Design review of an antibody Fv against diphthamide biosynthesis protein 3

The target is diphthamide biosynthesis protein 3: MTVFHDEVEIEDFEYDEETETYYFPCPCGDRFAITKEDLENGEEVATCPSCSLIVKVIYDKEQFMCGEVIEAPKTSENKLELAQS

The starting Fv, with each chain numbered sequentially: VH: EVKLVESEGGLVQPGSSMKFSCTASGFTFSDAMMAWVRQVPGKGLEWVANILYNGSRIDYLDSLKSRFIISRDNAKNILYLQMSSLKSEDTATYYCARVDLPISYFYWGQGTTLTVSS VL: DIVMTQSQKFMSTSVGDRVSVTCKASQNIRSFLAWYQQKPGQSPKALIYSASNRLSGVPDRFTGSGSGTDFTLTINNVQSEDLAYFCQQLYSVPYTFGGGTKLEIK

Co-folded model of the target and the binder:
């Protein structure tokens, strides 16, 4: 049985643009983390790197899948990079 | 059934060092996150430090982290607080606490009093 | 650091009364709040976790409510042993406490 510490809307996470990762405080003193890529792939679980606690991430999966695609010029920078390589 | 018993307190001079121990029983110590909290006479409670069940994560109140060291011995079921360069402001009752996860609240020991005075 | 404020340090009341002890967080802490009772010469004892859940063995005259920034501990049928109450946020380190509210029983 999966026991979540909490179920948290993605809007309540703190986003770090450098790592493209969403963070939420963990009671152990560290942070739960889930990447933008994880969300785009439909992941719903943020994990803590220090302890075994997890949170369920509540978000609009359509928004992330569609929004990421619409911003594809920057994500397509990776695609364009592959084509140039 | 759950018991947290802190070692004897004392009266020390400023600049001294002191180490508290907290002996735990009635639960699986190695599964629990542990903490120290202090209570200054006539004032509020102040969280001092946490240590994760396996010791891999430690957090301190920023103002204390240069002088205080939390540690644990899971084989002996003992939590420690090493305090150095003690100041009169460190005069307080110190509580050992078990921190339940994911249910977040503190289970408190009996407390032990440190007095730092010239 | 998240500042927890209990604006009433002292409250005068009588046995049998209903009192509300308030606690305000300086930022949204969701429901990560605990309430403790402390009697003179004793260590704190947890009453409420996660803002509203009573611990086992805590009388139902204690009720926790609120979320976000504004929290209340309601004590029905105040008894002579009801003395001091503290809130604590457990949203993020440092895990800060309110300054406490002492009931003065008349």
């Amino acid at each position: 049985m999966t026991v979540f510490h909490d179920e948290v809307e993605i809007e309540d996470f703190e986003y770090d643009e450098e790592t493209e990762t969403y963070y939420f405080p963990c009671p152990c003193g560290d942070r739960f983390a889930i990447t933008k890529e994880d969300l785009e792939n439909g992941e719903e679980v943020a994990t803590c790197p220090s302890c075994s606690l997890i949170v369920k991430v509540i978000y609009d999966k359509e928004q992330f899948m569609c929004g990421e695609v619409i911003e594809a010029p920057k994500t397509s920078e990776n695609k364009l990079e592959l084509a140039q390589s | 059934e759950v018991k947290l018993v802190e070692s004897e307190g004392g009266l020390v001079q400023p600049g001294s060092s002191m180490k508290f121990s907290c002996t735990a029983s009635g639960f699986t110590f190695s599964d629990a996150m542990m903490a120290w909290v202090r209570q200054v006479p006539g004032k509020g409670l102040e969280w001092v430090a946490n240590i994760l069940y396996n010791g891999s994560r430690i957090d301190y109140l920023d103002s204390l982290k240069s002088r205080f060291i939390i540690s644990r011995d899971n084989a002996k079921n003992i939590l420690y607080l090493q305090m150095s360069s003690l100041k009169s402001e460190d005069t307080a009752t110190y509580y050992c606490a078990r921190v339940d996860l994911p249910i977040s609240y503190f289970y408190w020991g009996q407390g032990t009093t440190l007095t730092v005075s010239s | 650091d998240i500042v927890m404020t209990q604006s009433q340090k002292f409250m005068s009341t009588s046995v049998g009364d209903r009192v509300s002890v308030t606690c305000k967080a300086s930022q949204n802490i969701r429901s990560f709040l605990a309430w403790y009772q402390q009697k003179p010469g004793q260590s704190p004892k947890a009453l409420i976790y996660s803002a509203s859940n009573r611990l086992s063995g805590v009388p139902d005259r204690f009720t926790g409510s609120g979320s976000g920034t504004d929290f209340t501990l309601t004590i029905n049928n105040v008894q002579s042993e009801d003395l001091a109450y503290f809130c604590q946020q457990l949203y993020s380190v440092p895990y800060t406490f309110g300054g406490g509210t002492k009931l003065e029983i008349k």

All structures and binding outcomes described here come from computational prediction, and none is measured.

The first candidate combines heavy-chain L52Y+S104N with light-chain F32K+Y95L. Heavy-chain L52 rests on target S50 and C51, and S104 grazes target H5 and P27. Light-chain F32 lies against target H5, D6 and F24, while Y95 covers target P27 and hydrogen-bonds to its backbone. Relative to the starting design, these mutations seem to strongly disfavor complex formation. No reliable pose emerges. Removing two aromatic rings and a hydrogen bond is a plausible cause, and the starting Fv remains the working design.

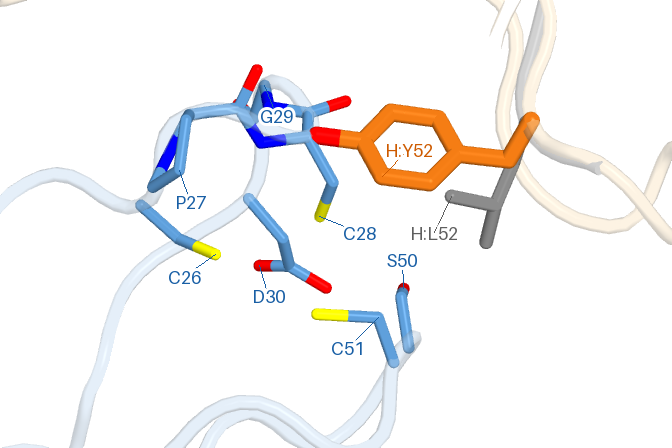
Heavy-chain L52Y near target S50 and C51, with the old side chain gray, the new one orange and target residues blue. In every panel, a dashed line is a polar contact in that particular model; the text counts only contacts that most of the models share.

Next is heavy-chain M33L+N50M. M33, in CDR-H1, sits against target C28, and N50, in CDR-H2, just reaches target P27. According to the structural model, the pair leaves binding about the same. L33 only brushes target P27 and C28, while M50 now packs against C28. One methionine may simply be standing in for the other. Neither mutation is kept.

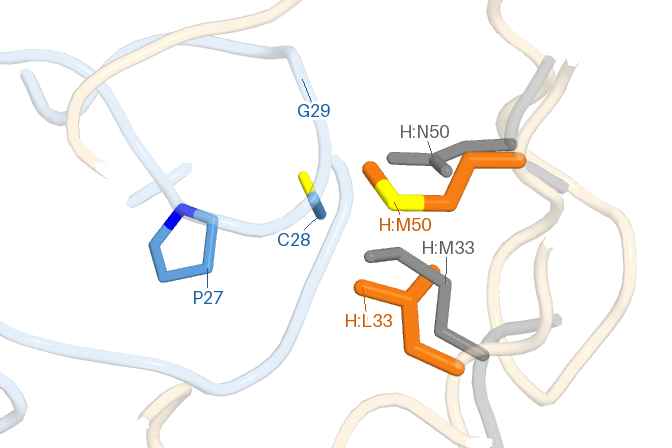
Heavy-chain M33L+N50M with target P27, C28 and G29.

Heavy-chain P102S comes with light-chain Y91L. P102, in CDR-H3, contacts target H5, and Y91, in CDR-L3, covers target F24 and P25. These mutations are expected to leave affinity roughly intact. Both new side chains touch the target only lightly. Heavy-chain I103 moves onto target P27 and C28 as heavy-chain L101 loses P27 and L53, so redistributed hydrophobic packing may offset the losses. The working design is unchanged.

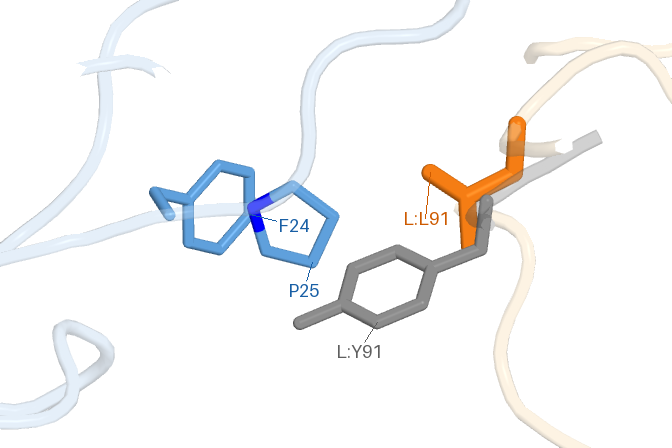
Light-chain Y91L with target F24 and P25.

The following candidate replaces the same proline at target H5 through heavy-chain P102T, and adds light-chain L90Y at a CDR-L3 position with no steady target contact. In this variant, the predicted interaction is strengthened. T102 skims target H5 and L53, Y90 skims target P27, and heavy-chain L101 gains contact with target C28. The CDR3 loops may settle better around the target, though neither mutation can be credited alone. Both enter the working design.

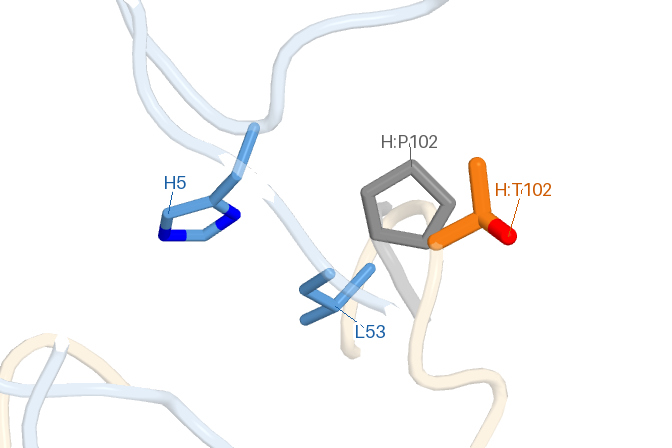
Heavy-chain P102T with target H5 and L53.

Heavy-chain L101S+S104D alters two CDR-H3 residues. L101 nestles among target P27, C28 and L53, and S104 lightly touches target P27. The double substitution sharply reduces predicted affinity, and the model cannot place the Fv with confidence. Serine would leave a largely nonpolar patch uncovered, and aspartate brings negative charge toward an acidic target. Either could be responsible, and both are dropped.

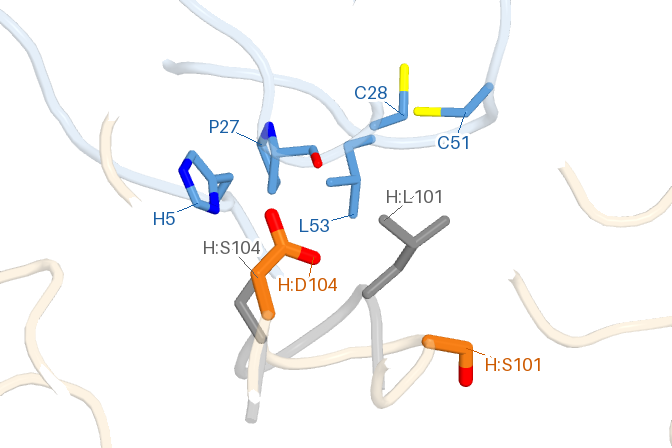
Heavy-chain L101S+S104D with target H5, P27, C28 and L53.

Heavy-chain L52S+L101Y changes the leucine on target S50 and C51 and the leucine on target P27, C28 and L53. Given these mutations, the model would expect greatly diminished binding. There is no dependable pose to inspect. Serine may be too small to preserve the first contact, or tyrosine too bulky for the second. Both leucines stay.

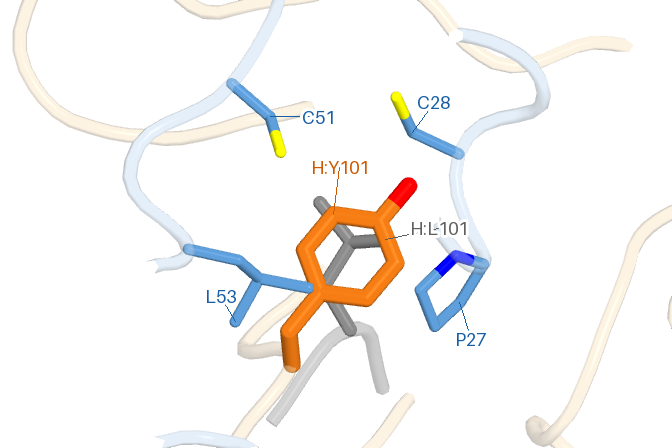
Heavy-chain L101Y with target P27, C28, C51 and L53.

In CDR-H2, heavy-chain N50L+S56T replaces two residues with marginal contacts, N50 to target P27 and C28 and S56 to target S50. Relative to the working design, the pair seems to strongly disfavor complex formation. L50 makes no steady contact, and T56 still grazes target S50. Heavy-chain R57 gains packing on target G29 but loses its salt bridge to target D30, suggesting that nearby changes can disturb this arginine. The candidate is set aside.

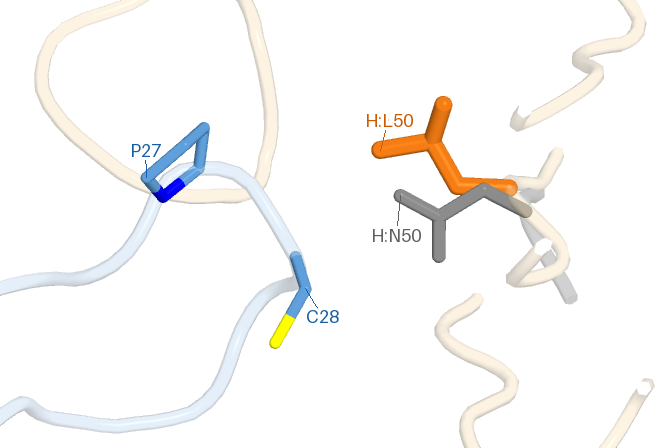
Heavy-chain N50L with target P27 and C28.

Heavy-chain Y53H+F106I is tried with light-chain S31Y+F32H. Heavy-chain Y53 lies on target C51 and light-chain F32 on target H5, D6 and F24, while the other two have no steady target contact. According to the structural model, the combination increases binding. Light-chain Y31 and H32 both pack against target D6 and hydrogen-bond to it, and H32 still contacts target H5. Heavy-chain H53 only brushes target S50, I106 stays off the target, and L52 loses target C51. Closer enclosure of D6 by CDR-L1 is a likely reason for the gain, though no mutation is isolated. All four are carried forward.

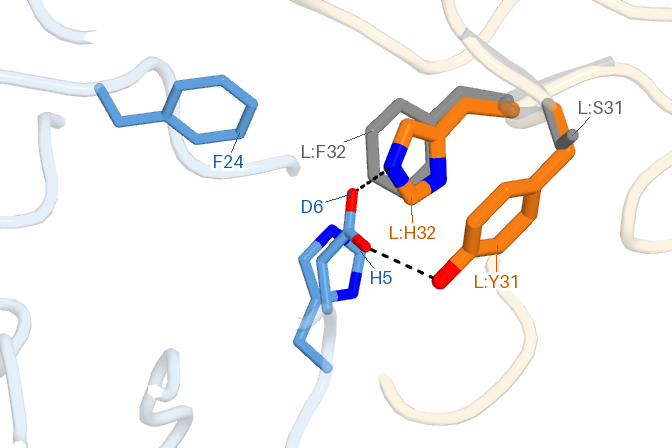
Light-chain S31Y+F32H with target H5, D6 and F24.

Heavy-chain L101M is joined by light-chain R30G+Y91F+S92D. Heavy-chain L101 sits on target P27 and C28. Light-chain R30 forms salt bridges with target D6 and D12, hydrogen-bonds to the E7 backbone and rests on F24. Light-chain Y91 covers target F24 and P25, and S92 grazes P25. This set is expected to lower affinity substantially. M101, F91 and D92 all pack against the target, but G30 has no steady contact and light-chain Y31 loses its hydrogen bond to target D6. Losing the arginine's network is the most evident explanation. Nothing is kept.

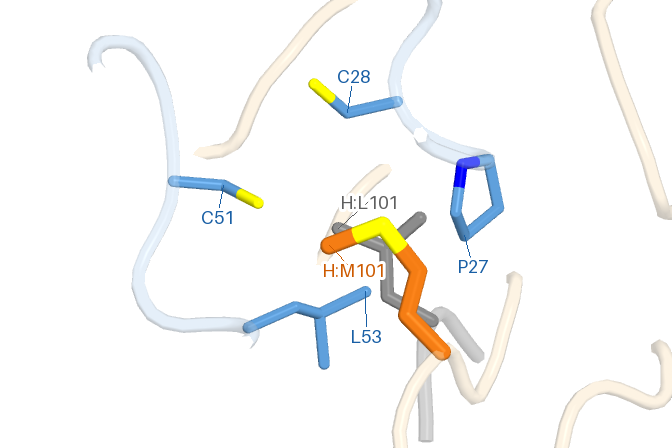
Heavy-chain L101M with target P27, C28, C51 and L53.

Another candidate pairs heavy-chain D59S+L101D with light-chain Y91F+V93P. Heavy-chain D59 is in faint contact with target C28 and G29, and L101 lies on P27 and C28. Light-chain Y91 meets target F24 and P25, and V93 meets G29. In this variant, the predicted interaction is greatly weakened, with no trustworthy pose. A carboxylate probably suits the nonpolar site at heavy-chain 101 poorly, and proline could distort CDR-L3. The working design stands.

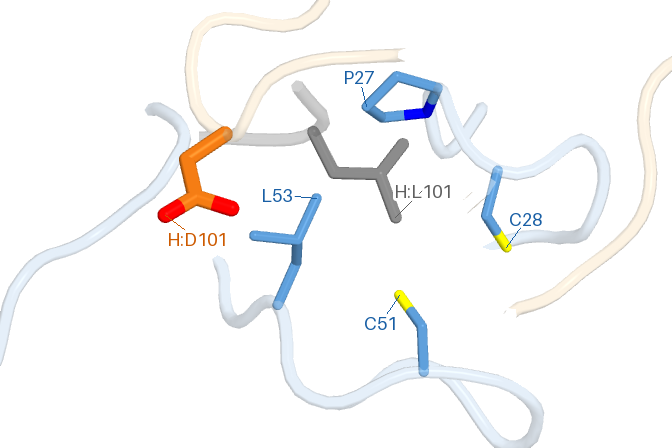
Heavy-chain L101D with target P27, C28, C51 and L53.

Heavy-chain L52I+L101I comes with light-chain Y31S+Y91S. The leucines contact target S50 and the P27–C28 pair, respectively. Light-chain Y31 hydrogen-bonds to target D6, and Y91 shields target F24 and P25. The substitutions markedly reduce predicted affinity and leave the pose uncertain. Trading two rings for serines removes much contact surface, so the result does not show whether isoleucine itself is tolerated. None is adopted.

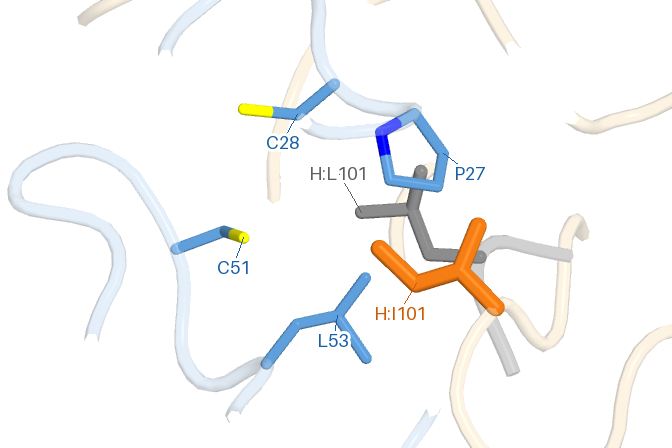
Heavy-chain L101I with target P27, C28, C51 and L53.

Heavy-chain R57S is combined with light-chain R30M+Y91V+S92F. Heavy-chain R57 lies along target G29 and D30 and hydrogen-bonds to the G29 backbone. Light-chain R30 bridges target D6 and D12, while Y91 covers target F24 and P25 and S92 skims P25. Given this set, the model would expect far poorer binding. It finds no convincing placement, plausibly because both arginines facing target aspartates become neutral. The candidate is discarded.

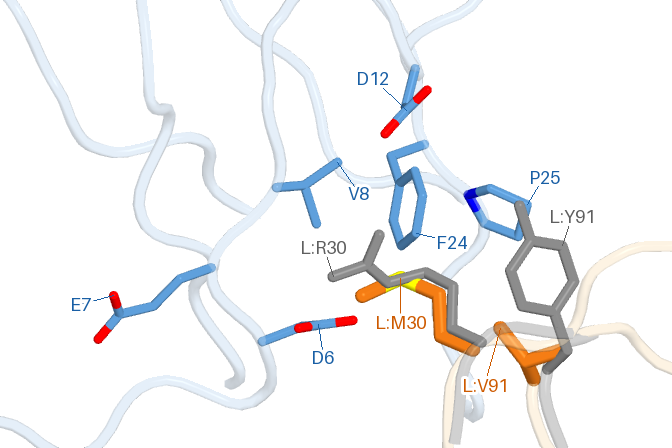
Light-chain R30M+Y91V with target D6, D12, F24 and P25.

Light-chain Y31F+S92E changes the tyrosine that packs on and hydrogen-bonds to target D6, and the serine at the edge of target P25. Relative to the working design, the pair seems to favor complex formation. F31 retains the packing without the hydrogen bond, and E92 still only brushes target P25. The tyrosine hydroxyl therefore appears dispensable, although the contacts do not explain the gain. Both mutations join the working design.

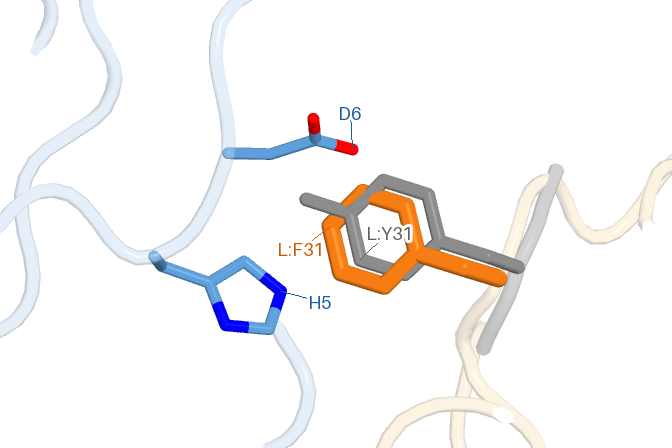
Light-chain Y31F with target H5 and D6.

Heavy-chain M33D+N54D replaces the methionine on target C28 and a CDR-H2 asparagine with no steady target contact. According to the structural model, this greatly decreases binding. Neither aspartate engages the target steadily, and light-chain R30 slips off target F24. Lost hydrophobic cover on C28 and repulsion from the acidic target may both contribute. The pair is not retained.

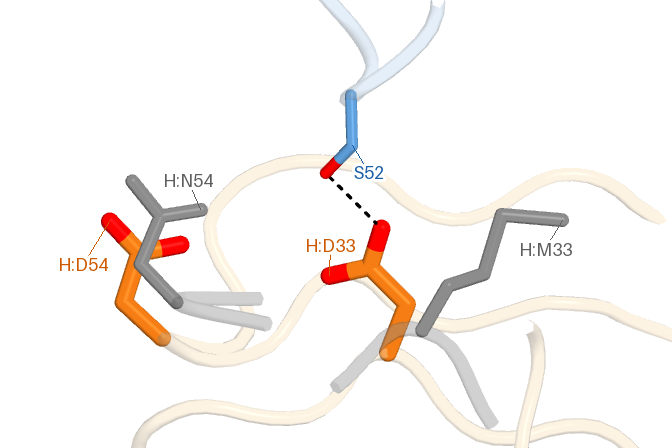
Heavy-chain M33D+N54D with target S52.

Heavy-chain R57K is tried with light-chain R30K+Y90E+Y91S. Heavy-chain R57 pairs with target D30 and light-chain R30 with target D6 and D12, each also making a backbone hydrogen bond. Light-chain Y90 grazes target P27, and Y91 covers F24 and P25. These mutations are expected to lower affinity steeply, and the pose is unresolved. Lysine keeps the charge but may not reproduce arginine's multiple hydrogen bonds. Losing two tyrosines could matter just as much. The working design is unchanged.

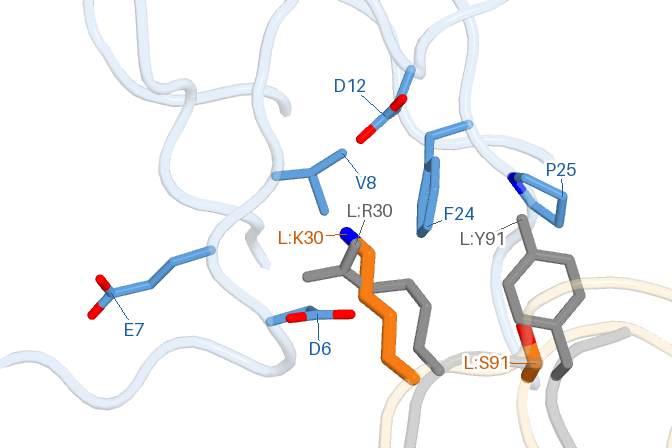
Light-chain R30K+Y91S with target D6, D12, F24 and P25.

Heavy-chain S104E accompanies light-chain Y91V. S104 lightly touches target H5, and Y91 packs against target F24 and P25. In this variant, the predicted interaction is weakened. E104 still grazes target H5, but V91 only skims target P25, C26 and P27. Heavy-chain R57 loses its salt bridge to target D30, and light-chain R30 loses target F24. Valine may be too short here, though leucine was tolerated in an earlier combination and the glutamate may share responsibility. Neither is kept.

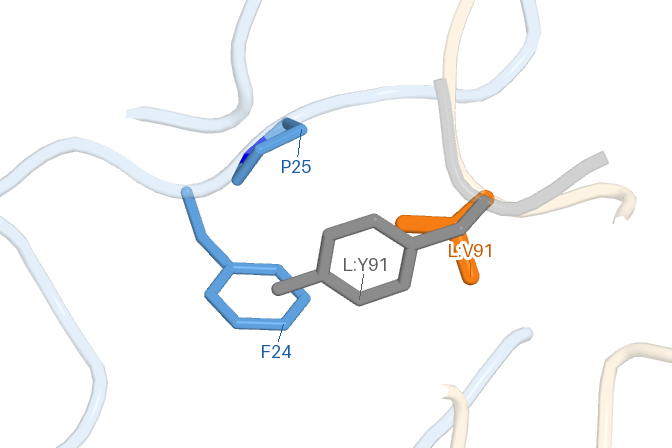
Light-chain Y91V with target F24 and P25.

Heavy-chain S104A with light-chain E92D trims two residues that just reach target H5 and P25, respectively. These substitutions greatly reduce predicted affinity. A104 has no steady target contact, while D92 packs against target P25. Such modest contact changes do not account for so large a drop, and both mutations are left out.

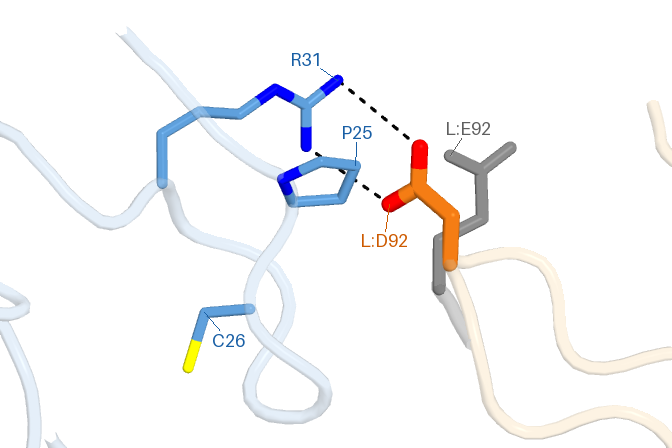
Light-chain E92D with target P25, C26 and R31.

The best design overall is the working design reached with light-chain Y31F+S92E. Relative to the start, it carries heavy-chain Y53H+P102T+F106I and light-chain S31F+F32H+L90Y+S92E. It is predicted to bind far better, and its interface is modelled with confidence.

Its sequence is: VH: EVKLVESEGGLVQPGSSMKFSCTASGFTFSDAMMAWVRQVPGKGLEWVANILHNGSRIDYLDSLKSRFIISRDNAKNILYLQMSSLKSEDTATYYCARVDLTISYIYWGQGTTLTVSS VL: DIVMTQSQKFMSTSVGDRVSVTCKASQNIRFHLAWYQQKPGQSPKALIYSASNRLSGVPDRFTGSGSGTDFTLTINNVQSEDLAYFCQQYYEVPYTFGGGTKLEIK

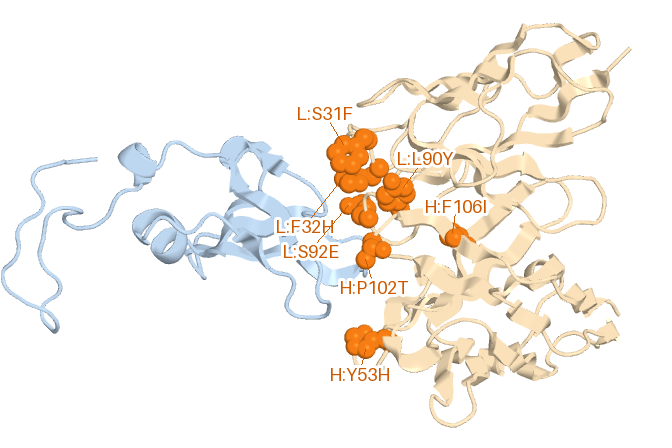
The final complex, with the target pale blue, the Fv pale orange and side chains that differ from the start as orange spheres.

For this target, the predictions favor an arginine at each of two acidic sites. Light-chain R30 engages target D6, D12 and the E7 backbone, and heavy-chain R57 engages target D30 and the G29 backbone. Around target D6, they favor a ring at light-chain 31, which needs no hydroxyl, and a hydrogen-bonding histidine at light-chain 32.

Between these sites, the predictions favor hydrophobic cover of target F24 through G29. Heavy-chain M33 and L101 lie on target C28, and L101 also meets P27. Light-chain Y91 covers target F24 and P25, V93 meets G29, and Y95 both packs on P27 and hydrogen-bonds to its backbone. Heavy-chain L52 adds contact with target S50.

The changes to avoid are removing either arginine, putting small side chains at light-chain 91, and introducing acids at heavy-chain 33, 101 or 104, although glutamate is accommodated at light-chain 92. Every candidate that replaces heavy-chain L101 or S104 fares worse in the predictions, so both are best retained. Because all mutations were tested in groups, these preferences are inferences rather than isolated effects.